The target is an SCP2 domain-containing protein from Archaea.

Target sequence: MRFTREISSRWTRHPAGSGFSESTKLKGNKVISMLDTLISMSKEVNRKIENDPKVRDLAAERDRIIVLHFTDENDYILEVKDGKLMEPRQGTVEEPTLLVVTDTATMNKILNKKLNPLMAYAMKKIKVKGPMEEVLLLKDFF

Starting binder sequence: NEIEEQKRRVEKLMEEVKEAIDRRIKNPEEKEYYREKVKGLENLLKEAEEEKDEKIKLKMLEMIEELLRELLEQIKSA

Folding the sequences together gives this model.
């Protein structure tokens, strides 16, 4: 039962928009979906878990479910279980460890290392609901 | 104490970043881009000051310092 912190009072749902996403387009290559991008990211995170004792200990400390709610795409589940980041999948859960609200453009910048996720949080480019101690770990995983 | 020292470093670095933006960034749109980041970090500093858990507060302050140093480096190389 960890919902002790309202991260942002400005977090709101948007009216429906026809946001067929820019996330499926990458420069110089075929179209890559947000799901494919997240799967690729999960492999990088798991390599970090295997090779960096700090990240490995953090992943092993507890299981986590992160829901990515995009304003212009489907929702995705990122699950840390048994010290590993499971393959990302579409979907949602009722009470995630963290709920992350953003758009695909911002997420692509984070995943391509063009934007520090904690800077994105500070700038309100991502909105996060959940315990502050979990928010602080975003940098260490991603 | 350790938290007060960290807070002072953050506040000093925050002012240094603001000065660097004013002095080194000439393009008005680029200035606003950096100022929005500073505003975000100021809000995060307020959030850190409200944090009751001292271990978490210190970690938030350390994170803010790190982000400010990255920002300052970007400004100096702009």

All structures and binding outcomes here were predicted by computation, and none has been measured.

## Variant 1: K37->S and L67->V

With binder mutations K37->S and L67->V, predicted engagement with the target faded, so the starting design remained the parent. On helix 2, K37 had lain against target M119 and M123, whereas serine reached only M119. On helix 3, L67 had met target N116, L118 and M119, whereas valine kept only L118. Both shorter side chains covered less of this largely nonpolar patch, and either could explain the loss.

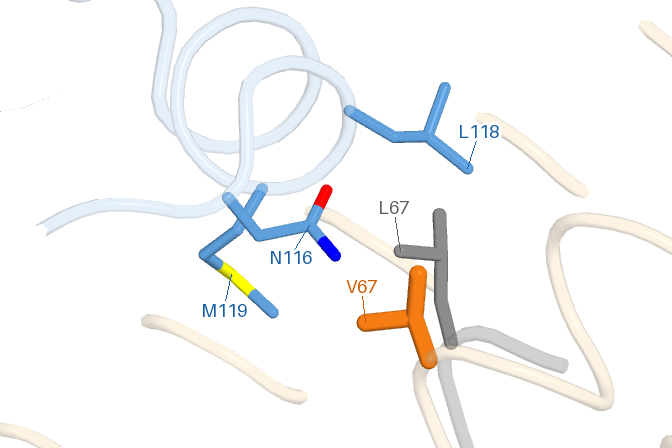
L67->V beside target N116, L118 and M119, with the old side chain gray, the new one orange and target residues blue. Dashes in these pictures mark polar contacts in a single prediction; the text counts only contacts that most of the models share.

## Variant 2: L44->F and K59->R

Calculations indicated that L44->F with K59->R favored complex formation, and this variant became the parent. On helix 2, F44 kept leucine's contacts with target Y121 and A122, while on helix 3, R59 only grazed target E133 and L136, the latter previously a firm partner of K59. Binder E47 and M63 also gained contacts with target Y121 and K139, respectively. An aromatic ring plausibly suited the neighboring tyrosine, but neither mutation was tested alone.

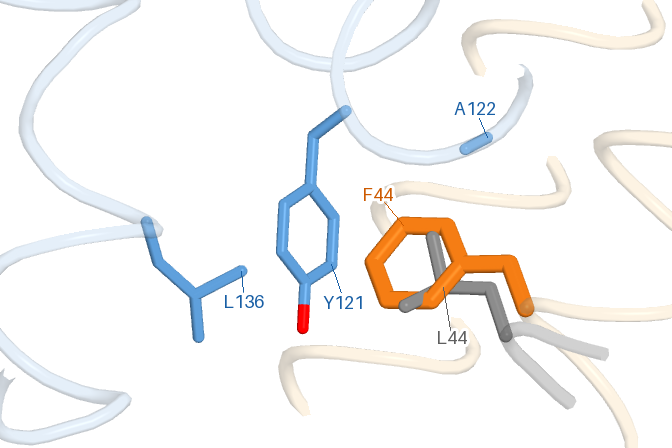
L44->F with target Y121, A122 and L136.

## Variant 3: I56->V and L67->R

Together, I56->V and L67->R seemed to diminish predicted affinity sharply, and both were discarded. In the parent, I56 on helix 3 had rested against target M132 and E133, and L67 against N116, L118 and M119. The variant could not be placed reliably on the target. A charge beside nonpolar residues may have been costly, though trimming I56 could have contributed.

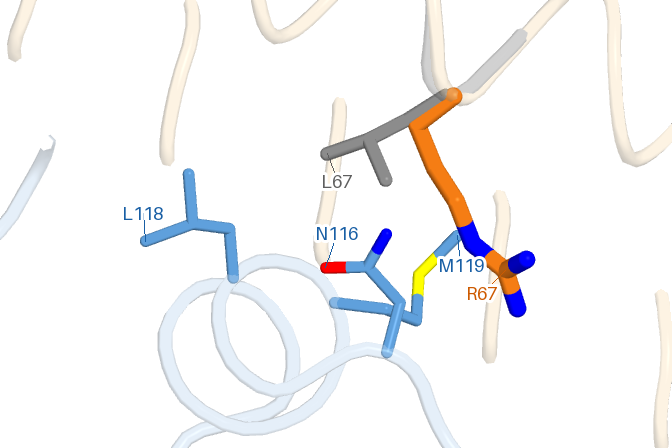
L67->R laid onto the parent's pose, near target N116, L118 and M119.

## Variant 4: M63->V

The binder was next modified by M63->V, and its computed affinity rose, making this the new parent. Both side chains contacted target L118 and K139 from helix 3, so the contacts did not explain the gain. Perhaps compact valine filled the space with less flexibility to lose on binding.

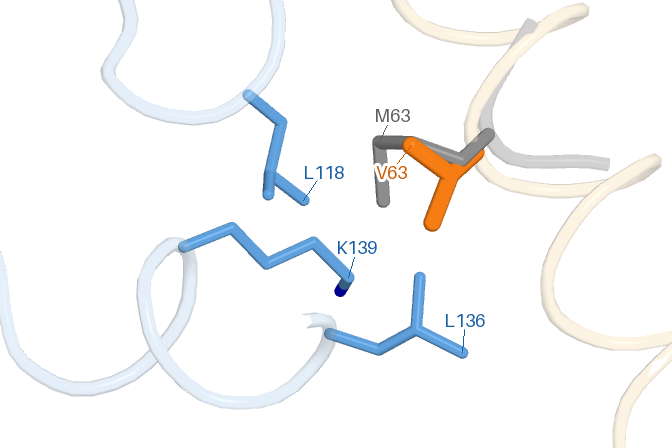
M63->V with target L118, L136 and K139.

## Variant 5: N43->S

The N43->S variant's predicted engagement remained steady, and the parent was kept. Asparagine and serine each just brushed target K124 from helix 2, suggesting that this peripheral contact contributed little.

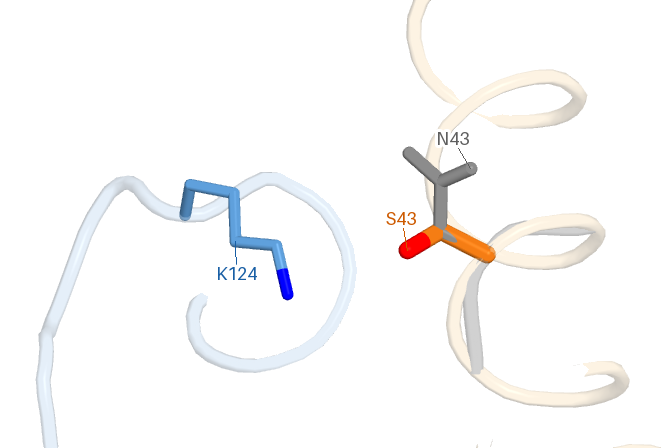
N43->S near target K124, with the old binder laid onto the new pose.

## Variant 6: R59->G

By calculation, R59->G was neutral toward complex formation and was not adopted. In the current parent, R59 leaned on target L136, which glycine scarcely reached. Losing a whole side chain at no clear cost suggested that this contact was dispensable.

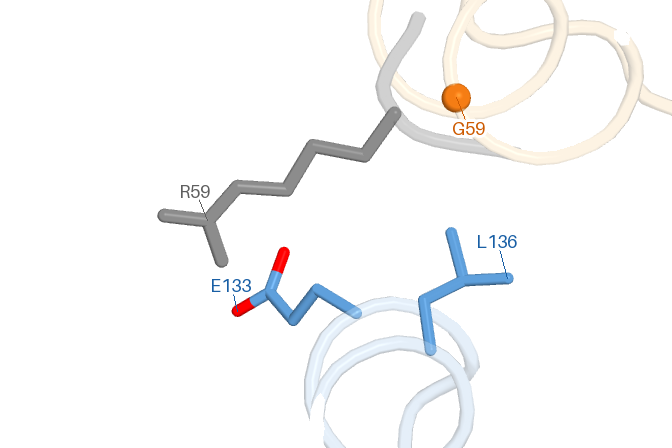
R59->G with target E133 and L136.

## Variant 7: E36->R and L67->R

Pairing E36->R with L67->R appeared to reduce modelled affinity greatly, so the parent stayed. E36 on helix 2 had only skimmed target M123, while L67 had sat against N116, L118 and M119. No dependable binding arrangement emerged. Both variants carrying R67 had now behaved this way, pointing to a poorly tolerated charge there, although it was never tested alone.

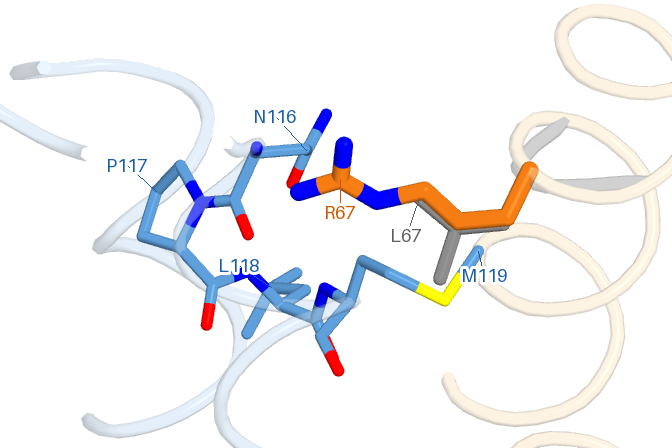
L67->R laid onto the parent's pose, beside target N116, P117, L118 and M119.

## Variant 8: K37->I

When the binder received K37->I, its predicted affinity fell, and the mutation was dropped. Isoleucine kept target M123 but lost M119, and the binder shifted on the target. Lysine's long hydrocarbon stem had apparently spanned both methionines in a way that a shorter, branched side chain could not, however hydrophobic.

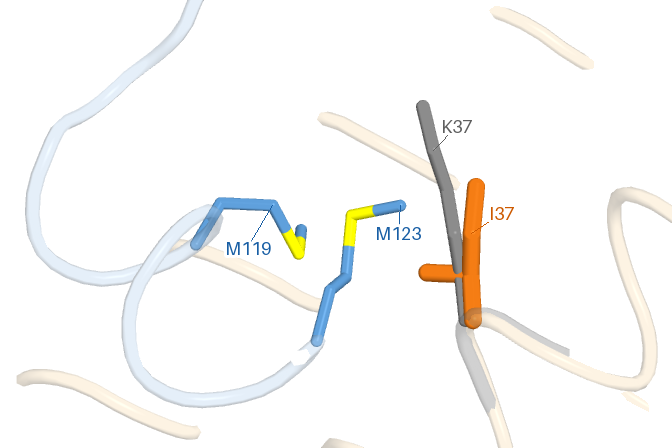
K37->I with target M119 and M123, the old binder laid onto the new pose.

## Variant 9: E70->H

With E70->H, expected engagement stayed level, leaving the parent in place. E70 on helix 3 had made a glancing contact with target N116, and histidine made no lasting contact. The position probably lay outside the interface core.

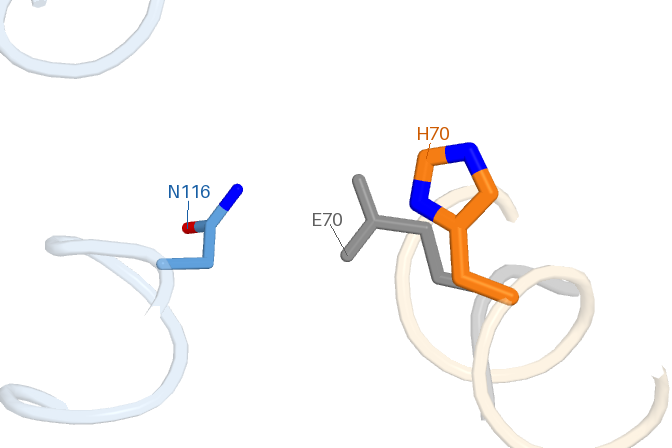
E70->H near target N116.

## Variant 10: E36->Q and M60->L

Calculations indicated that E36->Q with M60->L disfavored complex formation, and neither was kept. Q36 lost glutamate's faint contact with target M123. On helix 3, L60 retained methionine's partners, target M132 and L136, but the surroundings changed: binder I56 traded target M132 for E133, and binder E47 picked up M132. Branched leucine may have fitted less comfortably, though its effect was not isolated.

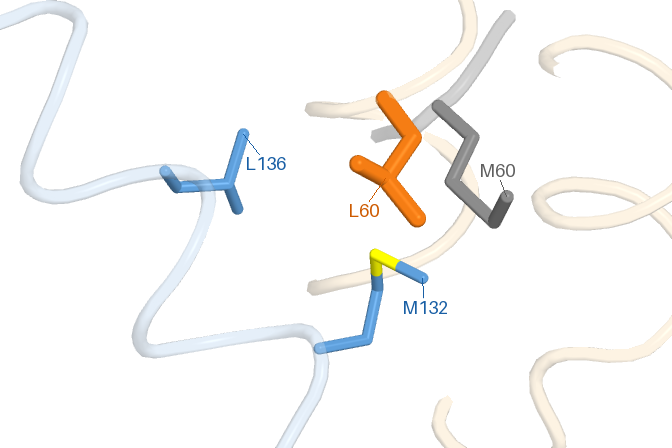
M60->L with target M132 and L136.

## Variant 11: E36->H

E36->H seemed to leave predicted affinity intact, and the parent was retained. Histidine also gave up the faint contact with target M123. Since that cost nothing evident, M60->L became the likelier cause of the preceding result.

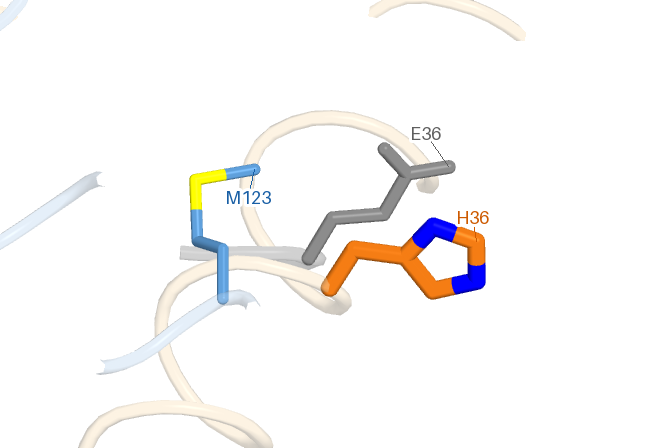
E36->H near target M123.

## Variant 12: L67->M

After L67->M, the binder's computed affinity held steady, and the parent did not change. Methionine lost target N116 but kept L118 and M119, while binder L71 gained a contact with M119. A flexible nonpolar side chain covering both hydrophobic residues appeared sufficient.

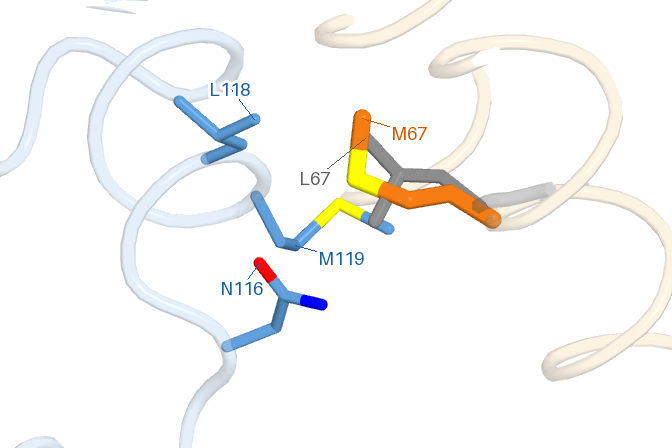
L67->M with target N116, L118 and M119.

## Variant 13: K37->R and N43->M

The variant with K37->R and N43->M showed about the same predicted engagement and was not carried forward. Like lysine, arginine spanned target M119 and M123, consistent with a need for reach at this position. M43 settled more fully against target K124 than asparagine had, and binder L71 met target M119, but the added contacts brought no clear benefit.

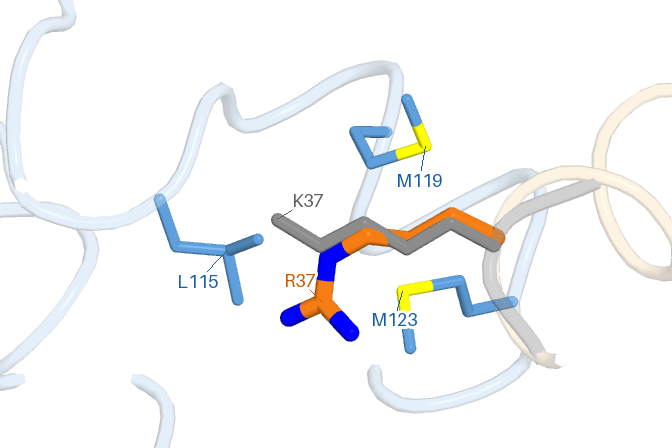
K37->R with target L115, M119 and M123, the old binder laid onto the new pose.

## Variant 14: L67->I and E70->Y

Calculations showed that L67->I with E70->Y disfavored complex formation, so both were set aside. Isoleucine kept target M119 but lost N116 and L118, and tyrosine lost E70's light touch on N116. Because histidine had been tolerated at position 70, I67 was the likelier cause. Like valine, it branches close to the backbone, and it reached only one of the two hydrophobic partners.

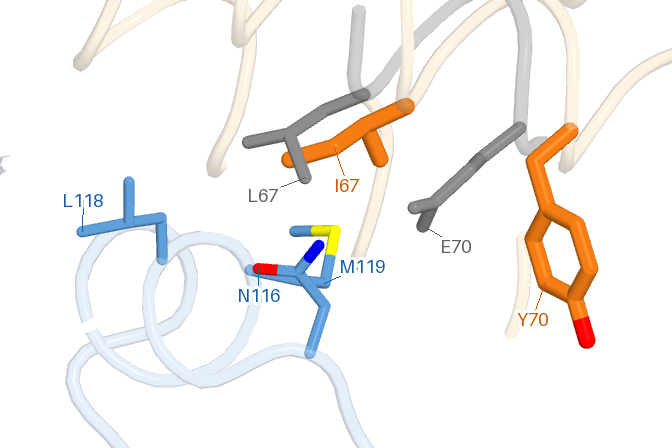
L67->I and E70->Y with target N116, L118 and M119.

## Variant 15: L41->A

L41->A appeared to preserve modelled affinity, and the parent stood. L41 on helix 2 had pressed against target M119, whereas alanine only grazed A122. Binder K37 and L67 also covered M119, which may have made this leucine redundant.

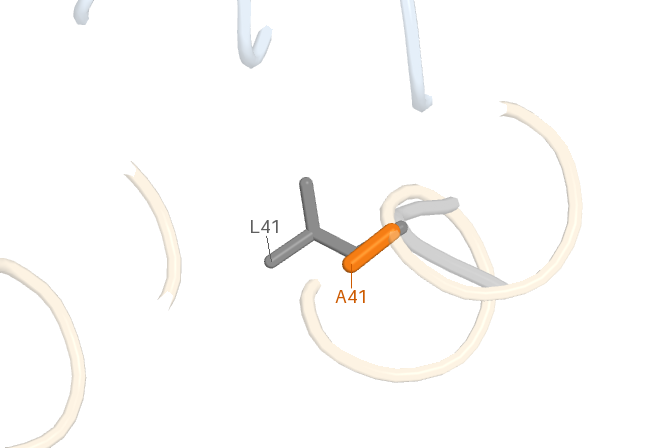
L41->A, with the old binder laid onto the new pose and no target residue close enough to draw.

## Variant 16: L41->A and E54->P

With L41->A and E54->P in the binder, predicted affinity again held steady, and neither was adopted. A41 once more exchanged contact with target M119 for a slight touch on A122. Position 54 had no persistent target contact before or after. It lies near the start of helix 3, where proline is generally easier to accommodate.

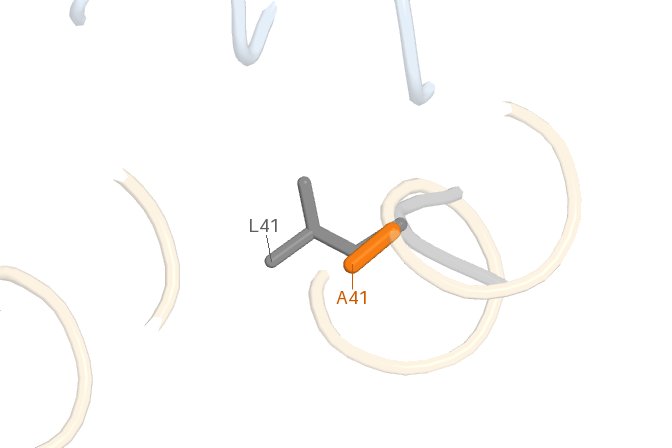
L41->A, with the old binder laid onto the new pose and no target residue within drawing range.

## Variant 17: G40->E and N43->P

For the variant with G40->E and N43->P, predicted engagement faded drastically, and the parent was kept. G40 had lightly touched target A122 and M123, and N43 had brushed K124, but the variant had no credible bound position. Glutamate may have crowded the nonpolar surface, or proline may have distorted the middle of helix 2; the two effects could not be separated.

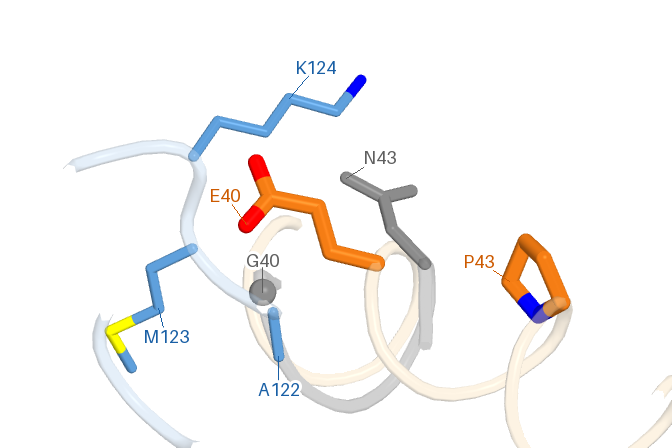
G40->E and N43->P with target A122, M123 and K124.

## What this target wants

The best design was variant 4, carrying L44->F, K59->R and M63->V. Its predicted binding was far better than the starting design's, and its interface was modelled with confidence.

Final binder sequence: NEIEEQKRRVEKLMEEVKEAIDRRIKNPEEKEYYREKVKGLENFLKEAEEEKDEKIKLRMLEVIEELLRELLEQIKSA

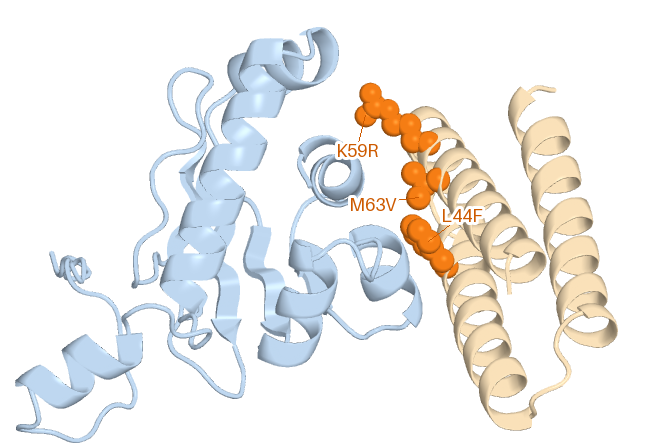
The final complex, with the target pale blue, the binder pale orange and side chains that differ from the start as orange spheres.

The predictions favored two binder helices covering a mostly nonpolar surface. On helix 2, they favored a long side chain at position 37, lysine or arginine, spanning target M119 and M123, and F44 against target Y121 and A122, though F44 was introduced only alongside R59. On helix 3, they favored compact V63 against target L118 and K139, and leucine or methionine at 67 covering L118 and M119. Binder M60, on target M132 and L136, and I56, on M132, looked worth keeping, although neither was changed alone. Binder E47 formed a hydrogen bond to target Y121, and binder E66 a salt bridge with target K139, but neither was varied.

Binder positions 36, 41, 43, 54, 59 and 70 each tolerated some change without predicted gain. The predictions argued against shorter side chains at 37 and, with less certainty because the mutations came in pairs, against arginine, valine or isoleucine at 67, leucine at 60, and glutamate at 40 combined with proline at 43.